The target is a winged helix-turn-helix transcriptional regulator from Bacteroidota, possibly a single domain of it. Proteins with this fold typically bind DNA.

Target sequence: MGGAIESLTERQVEILELIKENNKIAYREVAQRLEINNSAVQAHFDTLKEKDIIERIGDTRGYWKILKR

The binder is an antibody Fv, a heavy-chain variable domain paired with a light-chain one. Its residues carry the prefix H: or L:, while target residues have none. Numbering runs sequentially along each chain as shown, not by an antibody scheme.

Starting binder: VH: EVQLVESGGGLVQPKGSLKLSCAASGFTFSDEAMNWVRQAPGKGLEWVARIFAKIEGYVTYYADSVKDRFTISRDDSQSMLYLQMNNLKTEDTAMYYCVRHRFHYWGQGTSVTVSS VL: DIQMTQSPASLSASVGETVTITCRASGNIENRLAWFQQKQGKSPQLLVYNANSLADGVPSRFSGSGSGTQYSLKINSLQPEDFGSYYCQHNLNTPLTFGGGTKLEIK

The predicted pose of the binder on its target:
């Protein structure tokens, strides 16, 4: 795998920027900011996790970690 | 490299129609939202329309100046973006640019002239 | 809809000078502000996104600043290649409106 950030779509970069601003950001806030619905947000986050670009740390009161590879 | 190449511009009469195309390469087209931006001769930039990616339901947005006359669409299998322009007016005369989602990449433009 | 008011409309400056171009948004755009450069006869090119992040390959003499409704592009030590037109654009939500532009000319 090459560098994770180099393979990102522009939407994925936007999502990473939002996570950098608030690593506990809720899907509903992402949906509002990006003008897409919650299911599209979930699909984007699932894709980012599948590509090892982000990781959920903890369960309750957790946060999103951006991975560097 | 990312490339966006517009085509389909030309001279058209008022109330006429024209369809612009943009061939995309160098990236996974189906993953990216796309825009059209125009610039009238000697004037500033005007955002025209946006279409989101497949995962986002291909949702579209339009500037008020073109709503109900223009239709943005895409063909992901051919990596093509389109702008169908109907009921054209002289104020639609402009260079039309194909632009990727966050405006990092612009085509060279295709010229549309609406004149009697 | 958010309107962008850009000033000045035109500006004359000499090589080596520092200039500042401003944009005012009609509502808070939360730093979702981009700056573009357009040289005569060419497509626009992104200079700054998110108010203060430089796009790849943009020289460090360009800088963006501001927040809320007030934003600026500063160009230090103008070079001959910097003359052209500049546009701001918000991208908080659609419509993604541009400012009216600033034509930067050599004095």
């Amino acid at each position: 795998m090459g560098g994770a950030i180099e393979s990102l779509t522009e939407r994925q970069v936007e999502i990473l920027e939002l996570i950098k601003e608030n690593n506990k950001i809720a899907y509903r806030e992402v949906a509002q900011r990006l003008e897409i619905n919650n299911s599209a947000v979930q699909a984007h986050f699932d894709t980012l996790k599948e590509k090892d670009i982000i990781e959920r740390i903890g369960d309750t009161r957790g946060y999103w970690k951006i991975l560097k590879r | 490299e990312v490339q966006l190449v517009e085509s389909g511009g030309g001279l058209v009469q008022p109330k006429g129609s024209l369809k612009l195309s943009c061939a995309a390469s160098g990236f996974t087209f189906s993953d990216e939202a796309m825009n059209w931006v125009r610039q009238a001769p000697g004037k500033g930039l005007e955002w025209v329309a946006r279409i989101f990616a497949k995962i986002e339901g291909y949702v579209t947005y339009y500037a008020d100046s073109v709503k109900d006359r223009f239709t943005i669409s895409r063909d992901d299998s051919q990596s093509m973006l389109y702008l169908q322009m109907n009921n054209l007016k002289t104020e639609d005369t402009a260079m039309y640019y194909c632009v990727r989602h966050r405006f990092h990449y612009w085509g060279q433009g295709t010229s549309v002239t609406v004149s009697s | 809809d958010i309107q962008m008011t850009q000033s000045p409309a035109s500006l004359s400056a000499s090589v080596g000078e520092t200039v500042t171009i401003t944009c005012r948004a009609s509502g808070n755009i939360e730093n979702r502000l981009a700056w573009f450069q357009q040289k005569q006869g060419k497509s626009p090119q992104l200079l700054v996104y998110n108010a203060n992040s430089l796009a790849d390959g943009v020289p460090s003499r360009f800088s963006g600043s501001g927040s809320g409704t007030q934003y600026s592009l500063k160009i230090n030590s103008l070079q001959p290649e910097d003359f052209g037109s500049y546009y701001c654009q918000h991208n908080l939500n659609t419509p993604l409106t541009f400012g009216g532009g600033t034509k930067l000319e050599i004095k």

The site is strongly charged. E10, E14, E17 and E21 supply negative charge from helical segments, and E35 adds more from a loop. R11 and R33 are the positive exceptions, and T9, I36, A40, A43 and H44 complete the surface. In the starting model, H:R100 and H:R102 form salt bridges with E10 and E17, H:E56 pairs with R11, and L:R32 pairs with E21. H:F52 lies against E35 and I36, and H:I55 against A43 and H44.

Each mutant is compared with the parent, the best design at that point. Structures and binding effects alike are computed, and however plausible, none has been measured.

## Mutant 1: L:E30D

L:E30 sits in CDR-L1 and makes only slight contact with R33. The substitution keeps the negative charge on a shorter side chain.

With L:E30D installed, the mutant is predicted to prove an equivalent binder, so the parent stays as it was. L:D30 now forms a salt bridge with R33 but also comes close to E21, which has the same charge. Attraction to one and repulsion from the other may roughly cancel.

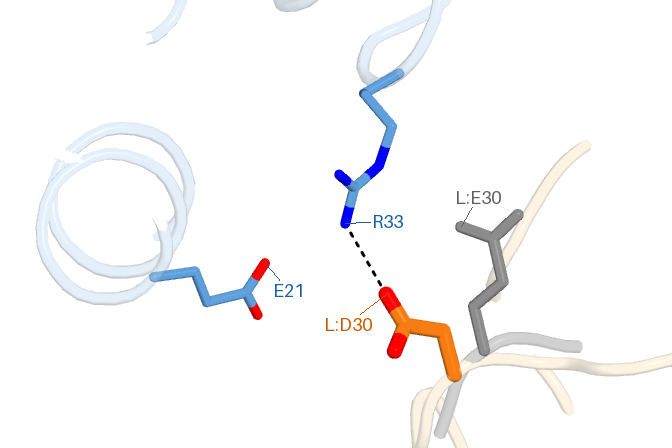
Close-up of L:E30D near target residues E21 and R33, with the old side chain in gray, the new one in orange and the target's residues in blue. These views use one predicted model apiece and draw its polar contacts as dashes; the text counts only contacts that most of the models share.

## Mutant 2: L:N93K

L:N93, in CDR-L3, has a faint contact with E35. The substitution replaces a neutral polar side chain with a longer, positively charged one.

According to the structural model, L:N93K increases binding to the target, and it becomes part of the parent. The listed contact hardly changes: L:K93 still only grazes E35. A plausible reason is the general attraction between a positive charge and a nearby acid, although no salt bridge appears in the model.

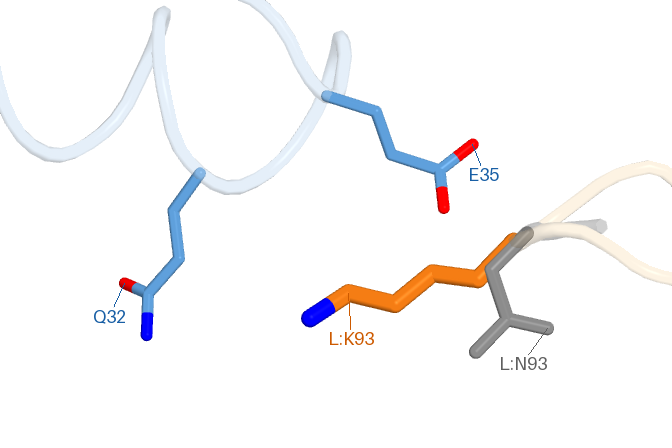
Close-up of L:N93K near target residues Q32 and E35.

## Mutant 3: H:R102Q

H:R102 is in CDR-H3. Its backbone hydrogen-bonds to E10, while its side chain packs against E10 and E14 and forms a salt bridge with E17. Glutamine is polar but uncharged.

The mutant is probably a much worse binder, by prediction, and the parent is kept. H:Q102 retains the backbone hydrogen bond and the packing on E10, and gains a hydrogen bond to E14. The salt bridge with E17 is gone, and in so acidic a region the loss of positive charge is the likely cost.

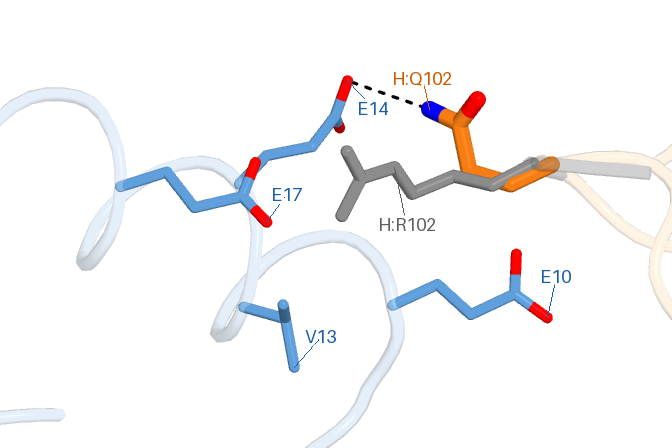
Close-up of H:R102Q near target residues E10, V13, E14 and E17.

## Mutant 4: H:Y105M

H:Y105, also in CDR-H3, lightly touches E10. Methionine is flexible and hydrophobic, with neither the aromatic ring nor the hydroxyl.

The mutant's predicted affinity is down by a wide margin, and the parent is unchanged. H:M105 has no lasting contact with the target. Elsewhere, H:E32 loses its packing on T9 and its hydrogen bond to the backbone of E10, and H:R100 loses its packing on E10. H:H101 and H:H104 gain packing on E14 and E10. The tyrosine may matter more for supporting its neighbors than for its own slight contact.

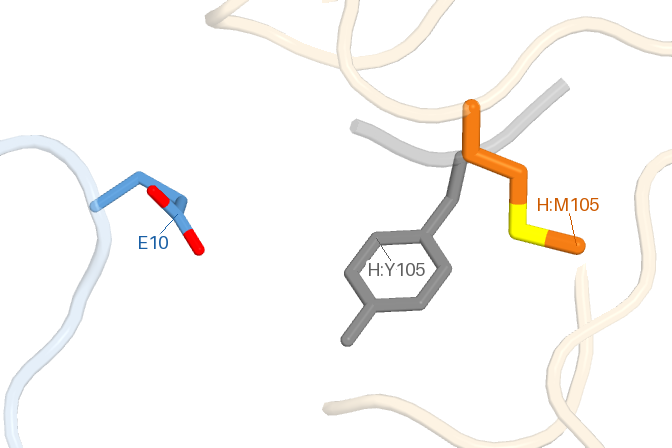
Close-up of H:Y105M near target residue E10.

## Mutant 5: H:F103L

H:F103 lies between those two CDR-H3 positions and has a marginal contact with E10. Leucine stays hydrophobic but is smaller and not aromatic.

It seems that H:F103L, when placed in the parent, is unfavorable to binding in the computed comparison, so it is not carried forward. H:L103 makes no steady contact with the target, while H:E56 gains packing on R11. These contacts do not fully explain the result, though loss of the aromatic ring may contribute.

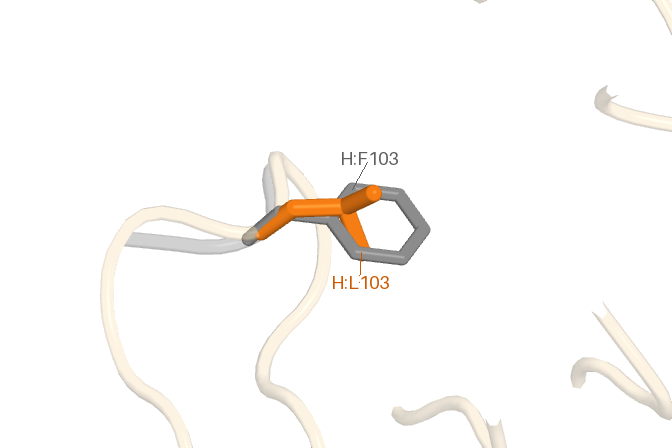
Close-up of H:F103L, with no target residue close enough to be drawn.

## Mutant 6: L:R32Y

L:R32, in CDR-L1, forms a salt bridge with E21 but also sits near the like-charged R33. Tyrosine removes both the attraction and the repulsion.

The predicted binding verdict for L:R32Y in the binder is worsened, and the parent stands. L:Y32 hydrogen-bonds to R33, and extra packing appears where H:F52 and H:E56 meet R11 and H:H101 meets E14. Even so, these gains seem not to repay the lost charge pairing with E21.

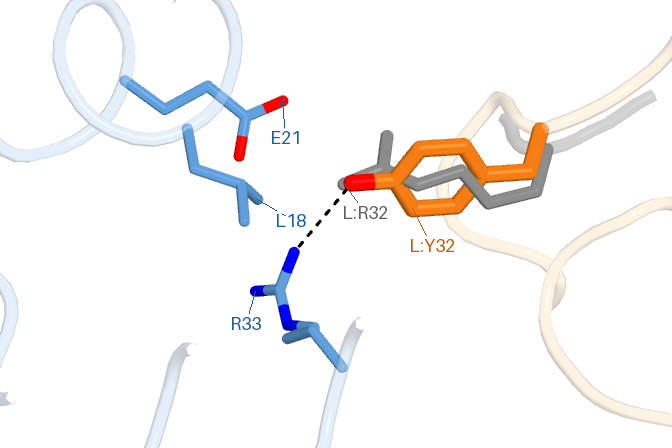
Close-up of L:R32Y near target residues L18, E21 and R33.

## Mutant 7: L:N50F

L:N50, in CDR-L2, hydrogen-bonds to E17. Phenylalanine is larger, aromatic and unable to make a side-chain hydrogen bond.

With L:N50F installed, the binder is expected to prove equivalent, and the parent keeps its asparagine. L:F50 only brushes E17 and E21. The lost hydrogen bond therefore appears to contribute little overall, or its loss is offset by something the contacts do not show.

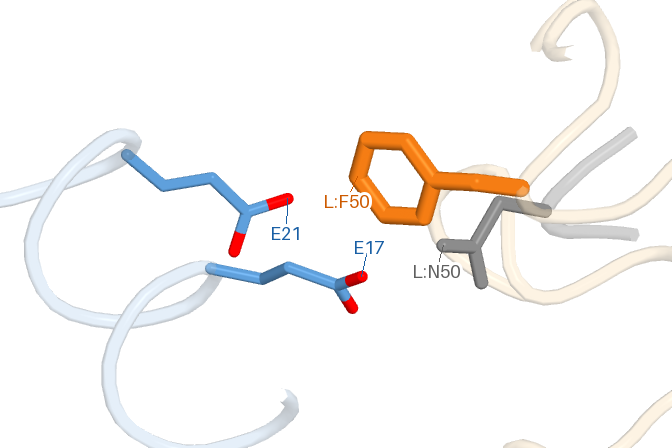
Close-up of L:N50F near target residues E17 and E21.

## Mutant 8: H:F52Y

H:F52, in CDR-H2, packs against E35 and I36. Tyrosine keeps the aromatic ring and adds a hydroxyl.

According to the structural model, H:F52Y decreases binding to the target, and the parent is retained. H:Y52 still packs on I36 and gains a hydrogen bond to the backbone of L34, but its packing on E35 disappears, as does that of L:T94. The new polar contact may not make up for the weaker contact around E35.

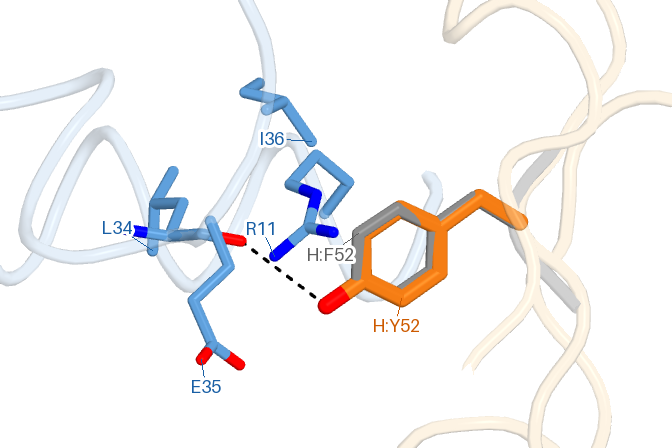
Close-up of H:F52Y near target residues R11, L34, E35 and I36.

## Mutant 9: H:H101Y

H:H101, in CDR-H3, packs on E10 and R11 and hydrogen-bonds to E14. Tyrosine offers a larger aromatic side chain that can still hydrogen-bond.

The mutant is probably a better binder, by prediction, and the parent now carries H:H101Y alongside L:N93K. H:Y101 keeps the earlier contacts, extends its packing to E14 and adds a hydrogen bond to R11. Its combination of aromatic surface and polar hydroxyl likely suits this mixed patch.

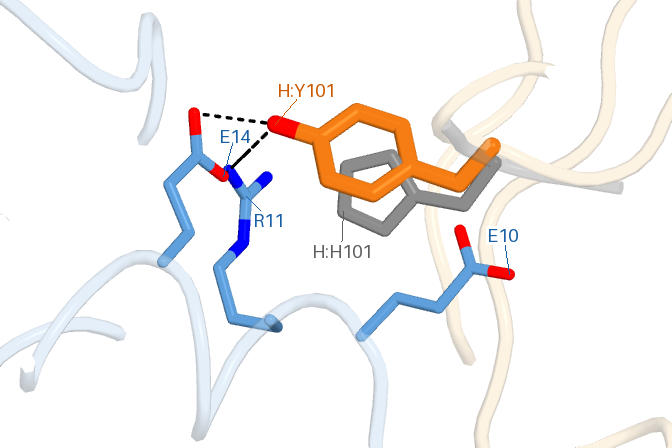
Close-up of H:H101Y near target residues E10, R11 and E14.

## Mutant 10: H:Y105R

This substitution returns to H:Y105 and its slight contact with E10. Arginine brings a positive charge near an acidic residue.

The mutant's predicted affinity is down, and the parent does not change. H:R105 finds no steady partner on the target, although H:H104 gains a hydrogen bond to E10. Like methionine, arginine lacks the aromatic ring, which may be what this position needs. The charge alone does not replace it.

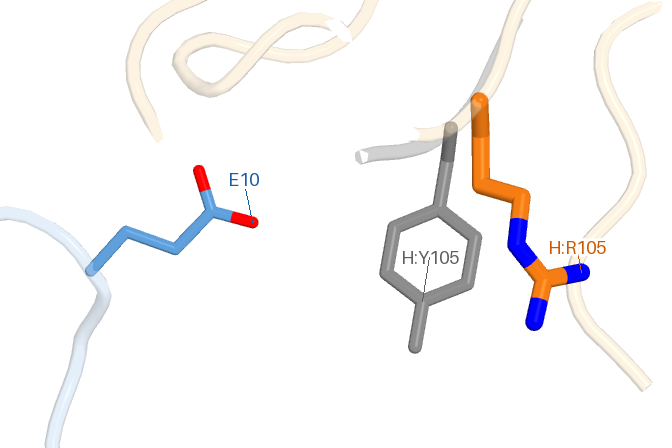
Close-up of H:Y105R near target residue E10.

## Mutant 11: H:F52G, H:H104F, L:S53N and L:T94S

Four substitutions arrive together. H:F52 packs on E35 and I36, and glycine removes its side chain. H:H104 lightly touches E10, and L:S53 touches nothing on the target. L:T94 packs on E35 and hydrogen-bonds to it through both backbone and side chain.

It seems that this set, when placed in the parent, is favorable to binding, as modelled, and all four substitutions are carried forward. H:G52 and L:N53 have no steady contact, and H:F104 still only skims E10. L:S94 keeps both hydrogen bonds but not the packing. Elsewhere, H:R50 forms a salt bridge with E35 while sitting near like-charged R11, the backbone of H:Y101 hydrogen-bonds to E10, and H:E56 loses its packing on H44. The new salt bridge is a plausible source of the gain, but no single substitution can be credited.

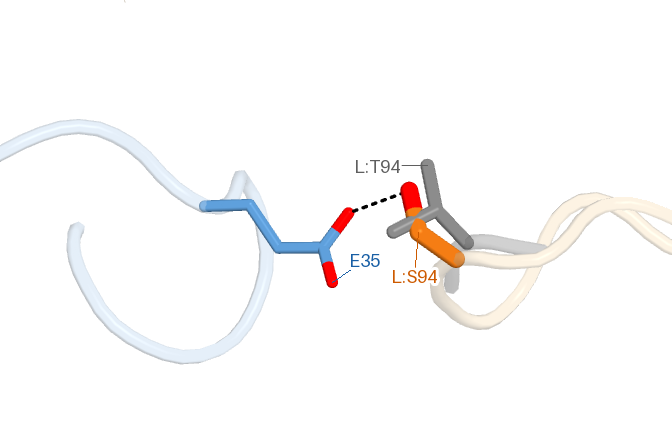
Close-up of L:T94S near target residue E35.

## Mutant 12: H:I55L, H:E56I, H:Y101G and H:F104L

H:I55 packs on A43 and H44. H:E56 packs on R11, I36 and A40, pairs with R11 and hydrogen-bonds to H44. H:Y101 has its broad contacts with E10, R11 and E14, and H:F104 makes a slight one with E10.

The predicted binding verdict for these four in the binder is much worsened, and none is kept. The model gives no reliable placement for the mutant, so its new contacts cannot be read. The set does remove the charge of H:E56 and the whole side chain of H:Y101, either of which could be costly.

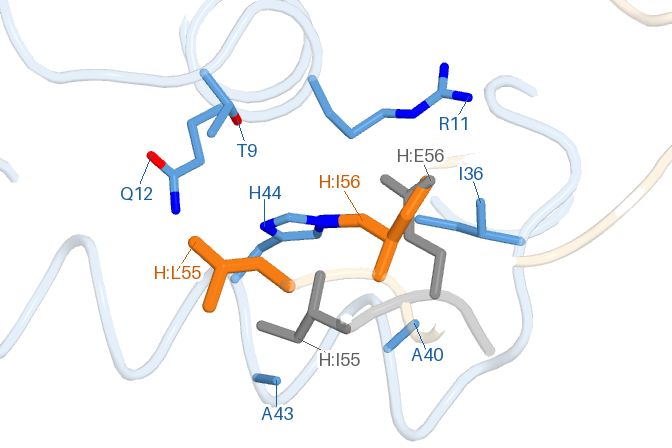
Close-up of H:E56I and H:I55L near target residues T9, R11, Q12, I36, A40, A43 and H44.

## Mutant 13: H:V59A, H:F104R, L:E30D and L:L92F

H:V59 grazes E35 and I36, H:F104 grazes E10, and L:L92 grazes R33. L:E30 now forms a salt bridge with R33.

With these four installed, the mutant is predicted to prove an inferior binder, and the parent remains. H:A59 loses its contact, while H:R104 and L:F92 still touch only lightly. L:D30 keeps the salt bridge but again nears E21. The backbone hydrogen bonds from H:Y101 and H:R102 to E10 also vanish, which may explain part of the decline, though not which substitution causes it.

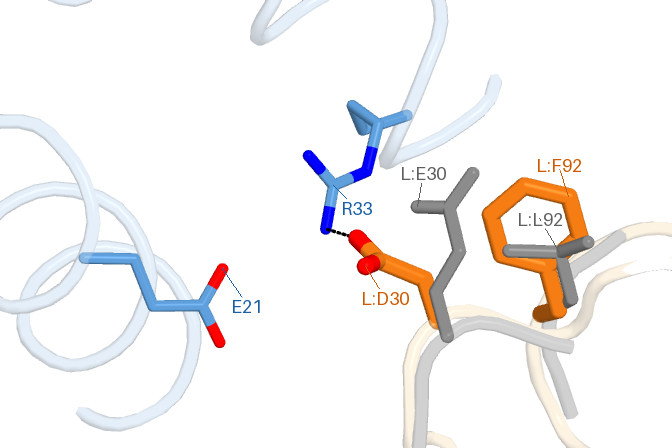
Close-up of L:E30D and L:L92F near target residues E21 and R33.

## Mutant 14: H:V59Y, H:F104E, L:R32D and L:N50R

H:V59 and H:F104 make the same marginal contacts as before. L:R32 pairs with E21 close to R33, and L:N50 hydrogen-bonds to E17.

According to the structural model, this set greatly decreases binding to the target, so the parent is unchanged. Some contacts improve: H:Y59 hydrogen-bonds to R11 and packs on I36, L:R50 packs on E17 and pairs with E17 and E21, and H:E56 packs on H44. But H:E104 sits near E10 and L:D32 near E14, placing acid beside acid. That repulsion may outweigh the gains.

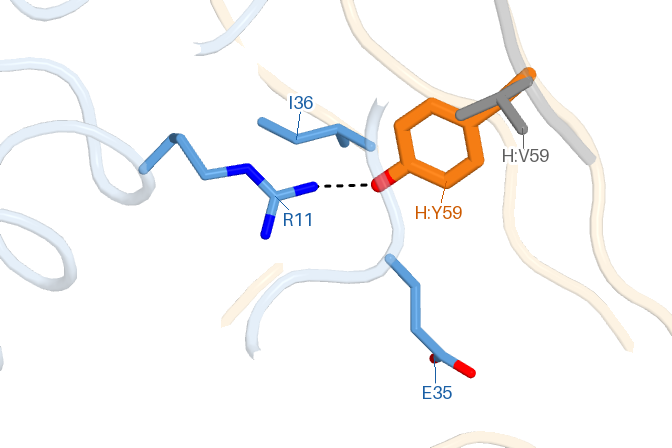
Close-up of H:V59Y near target residues R11, E35 and I36.

## Mutant 15: H:I55L, H:R102K, H:Y105P and L:S94G

H:I55 packs on A43 and H44, and H:R102 makes its contacts with E10, E14 and E17. H:Y105 lightly touches E10, and L:S94 hydrogen-bonds to E35 through backbone and side chain.

The mutant is probably a far worse binder, by prediction, and nothing is carried forward. H:L55 keeps its packing. H:K102 keeps the backbone hydrogen bond but pairs with E14 instead of E17 and loses its packing. H:P105 has no steady contact, L:G94 keeps only the backbone hydrogen bond, and H:Y101 loses its contacts with E14. The combined losses fit the result without isolating a cause.

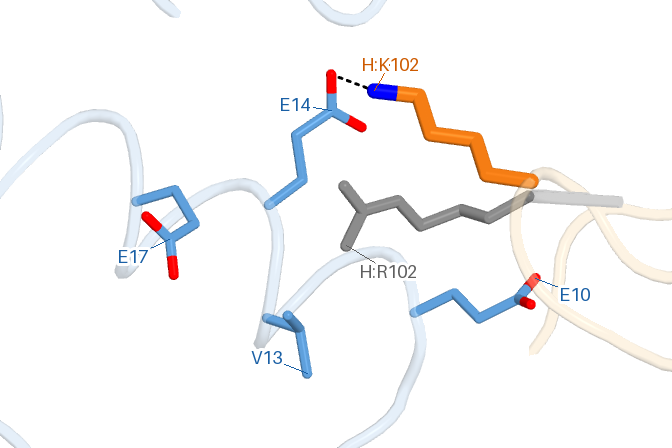
Close-up of H:R102K near target residues E10, V13, E14 and E17.

## Mutant 16: H:R50F

H:R50, in CDR-H2, forms a salt bridge with E35 while lying near like-charged R11. Phenylalanine is bulky, aromatic and uncharged.

The mutant's predicted affinity is sharply down, and the parent keeps its arginine. The model does not place this mutant reliably, so no new contacts can be described. Losing the charge opposite E35 is the likeliest reason.

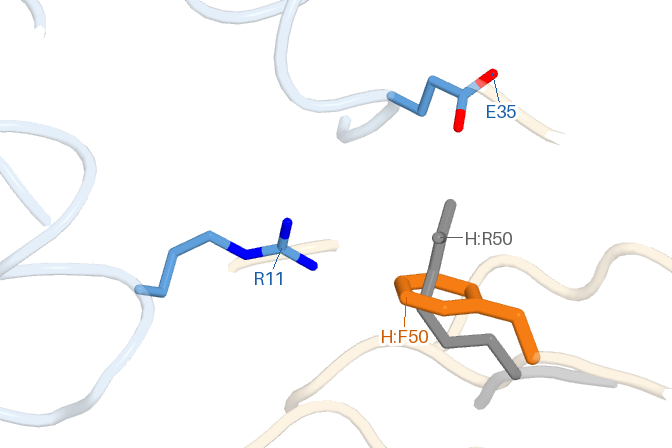
Close-up of H:R50F near target residues R11 and E35, with the variant laid onto the earlier design's pose.

## The final design

The last parent is the best design overall. It carries L:N93K, H:H101Y, H:F52G, H:H104F, L:S53N and L:T94S, and is predicted to bind far better than the starting binder.

Final binder: VH: EVQLVESGGGLVQPKGSLKLSCAASGFTFSDEAMNWVRQAPGKGLEWVARIGAKIEGYVTYYADSVKDRFTISRDDSQSMLYLQMNNLKTEDTAMYYCVRYRFFYWGQGTSVTVSS VL: DIQMTQSPASLSASVGETVTITCRASGNIENRLAWFQQKQGKSPQLLVYNANNLADGVPSRFSGSGSGTQYSLKINSLQPEDFGSYYCQHNLKSPLTFGGGTKLEIK

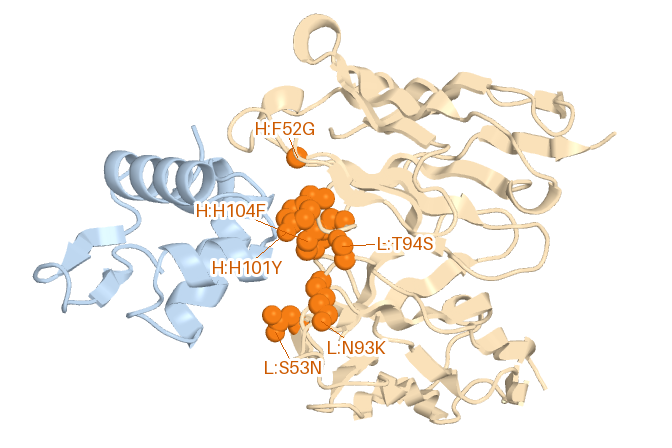
The whole final complex, with the target in pale blue, the binder in pale orange and the side chains that differ from the start as orange spheres.

## What this target wants from a binder

The predictions favor positive charge facing the target's acids. H:R102 is the clearest case: glutamine alone is far worse, and lysine fares badly within a group. H:R50 should also stay arginine, and L:R32 is better than tyrosine. L:K93 helps near E35. Charge is not enough everywhere, since arginine fails at H:105.

CDR-H3 also favors aromatic residues. Tyrosine is better than histidine at H:101, and H:Y105 and H:F103 are best left alone despite their slight contacts. H:F104 belongs to a successful group, but its own share is unknown.

At H:52, tyrosine is unfavorable, while glycine is accepted within a successful group. H:I55 and H:E56 make substantial contacts, and every group that changes them does poorly, though neither is tested alone. L:S94 keeps its hydrogen bonds to E35, and the group that replaces it with glycine fares badly. L:30 and L:50 tolerate the single changes tried, so they look less critical.

The main things to avoid are removing arginines that face acids, placing new acids near E10 or E14, and trimming the aromatic residues of CDR-H3.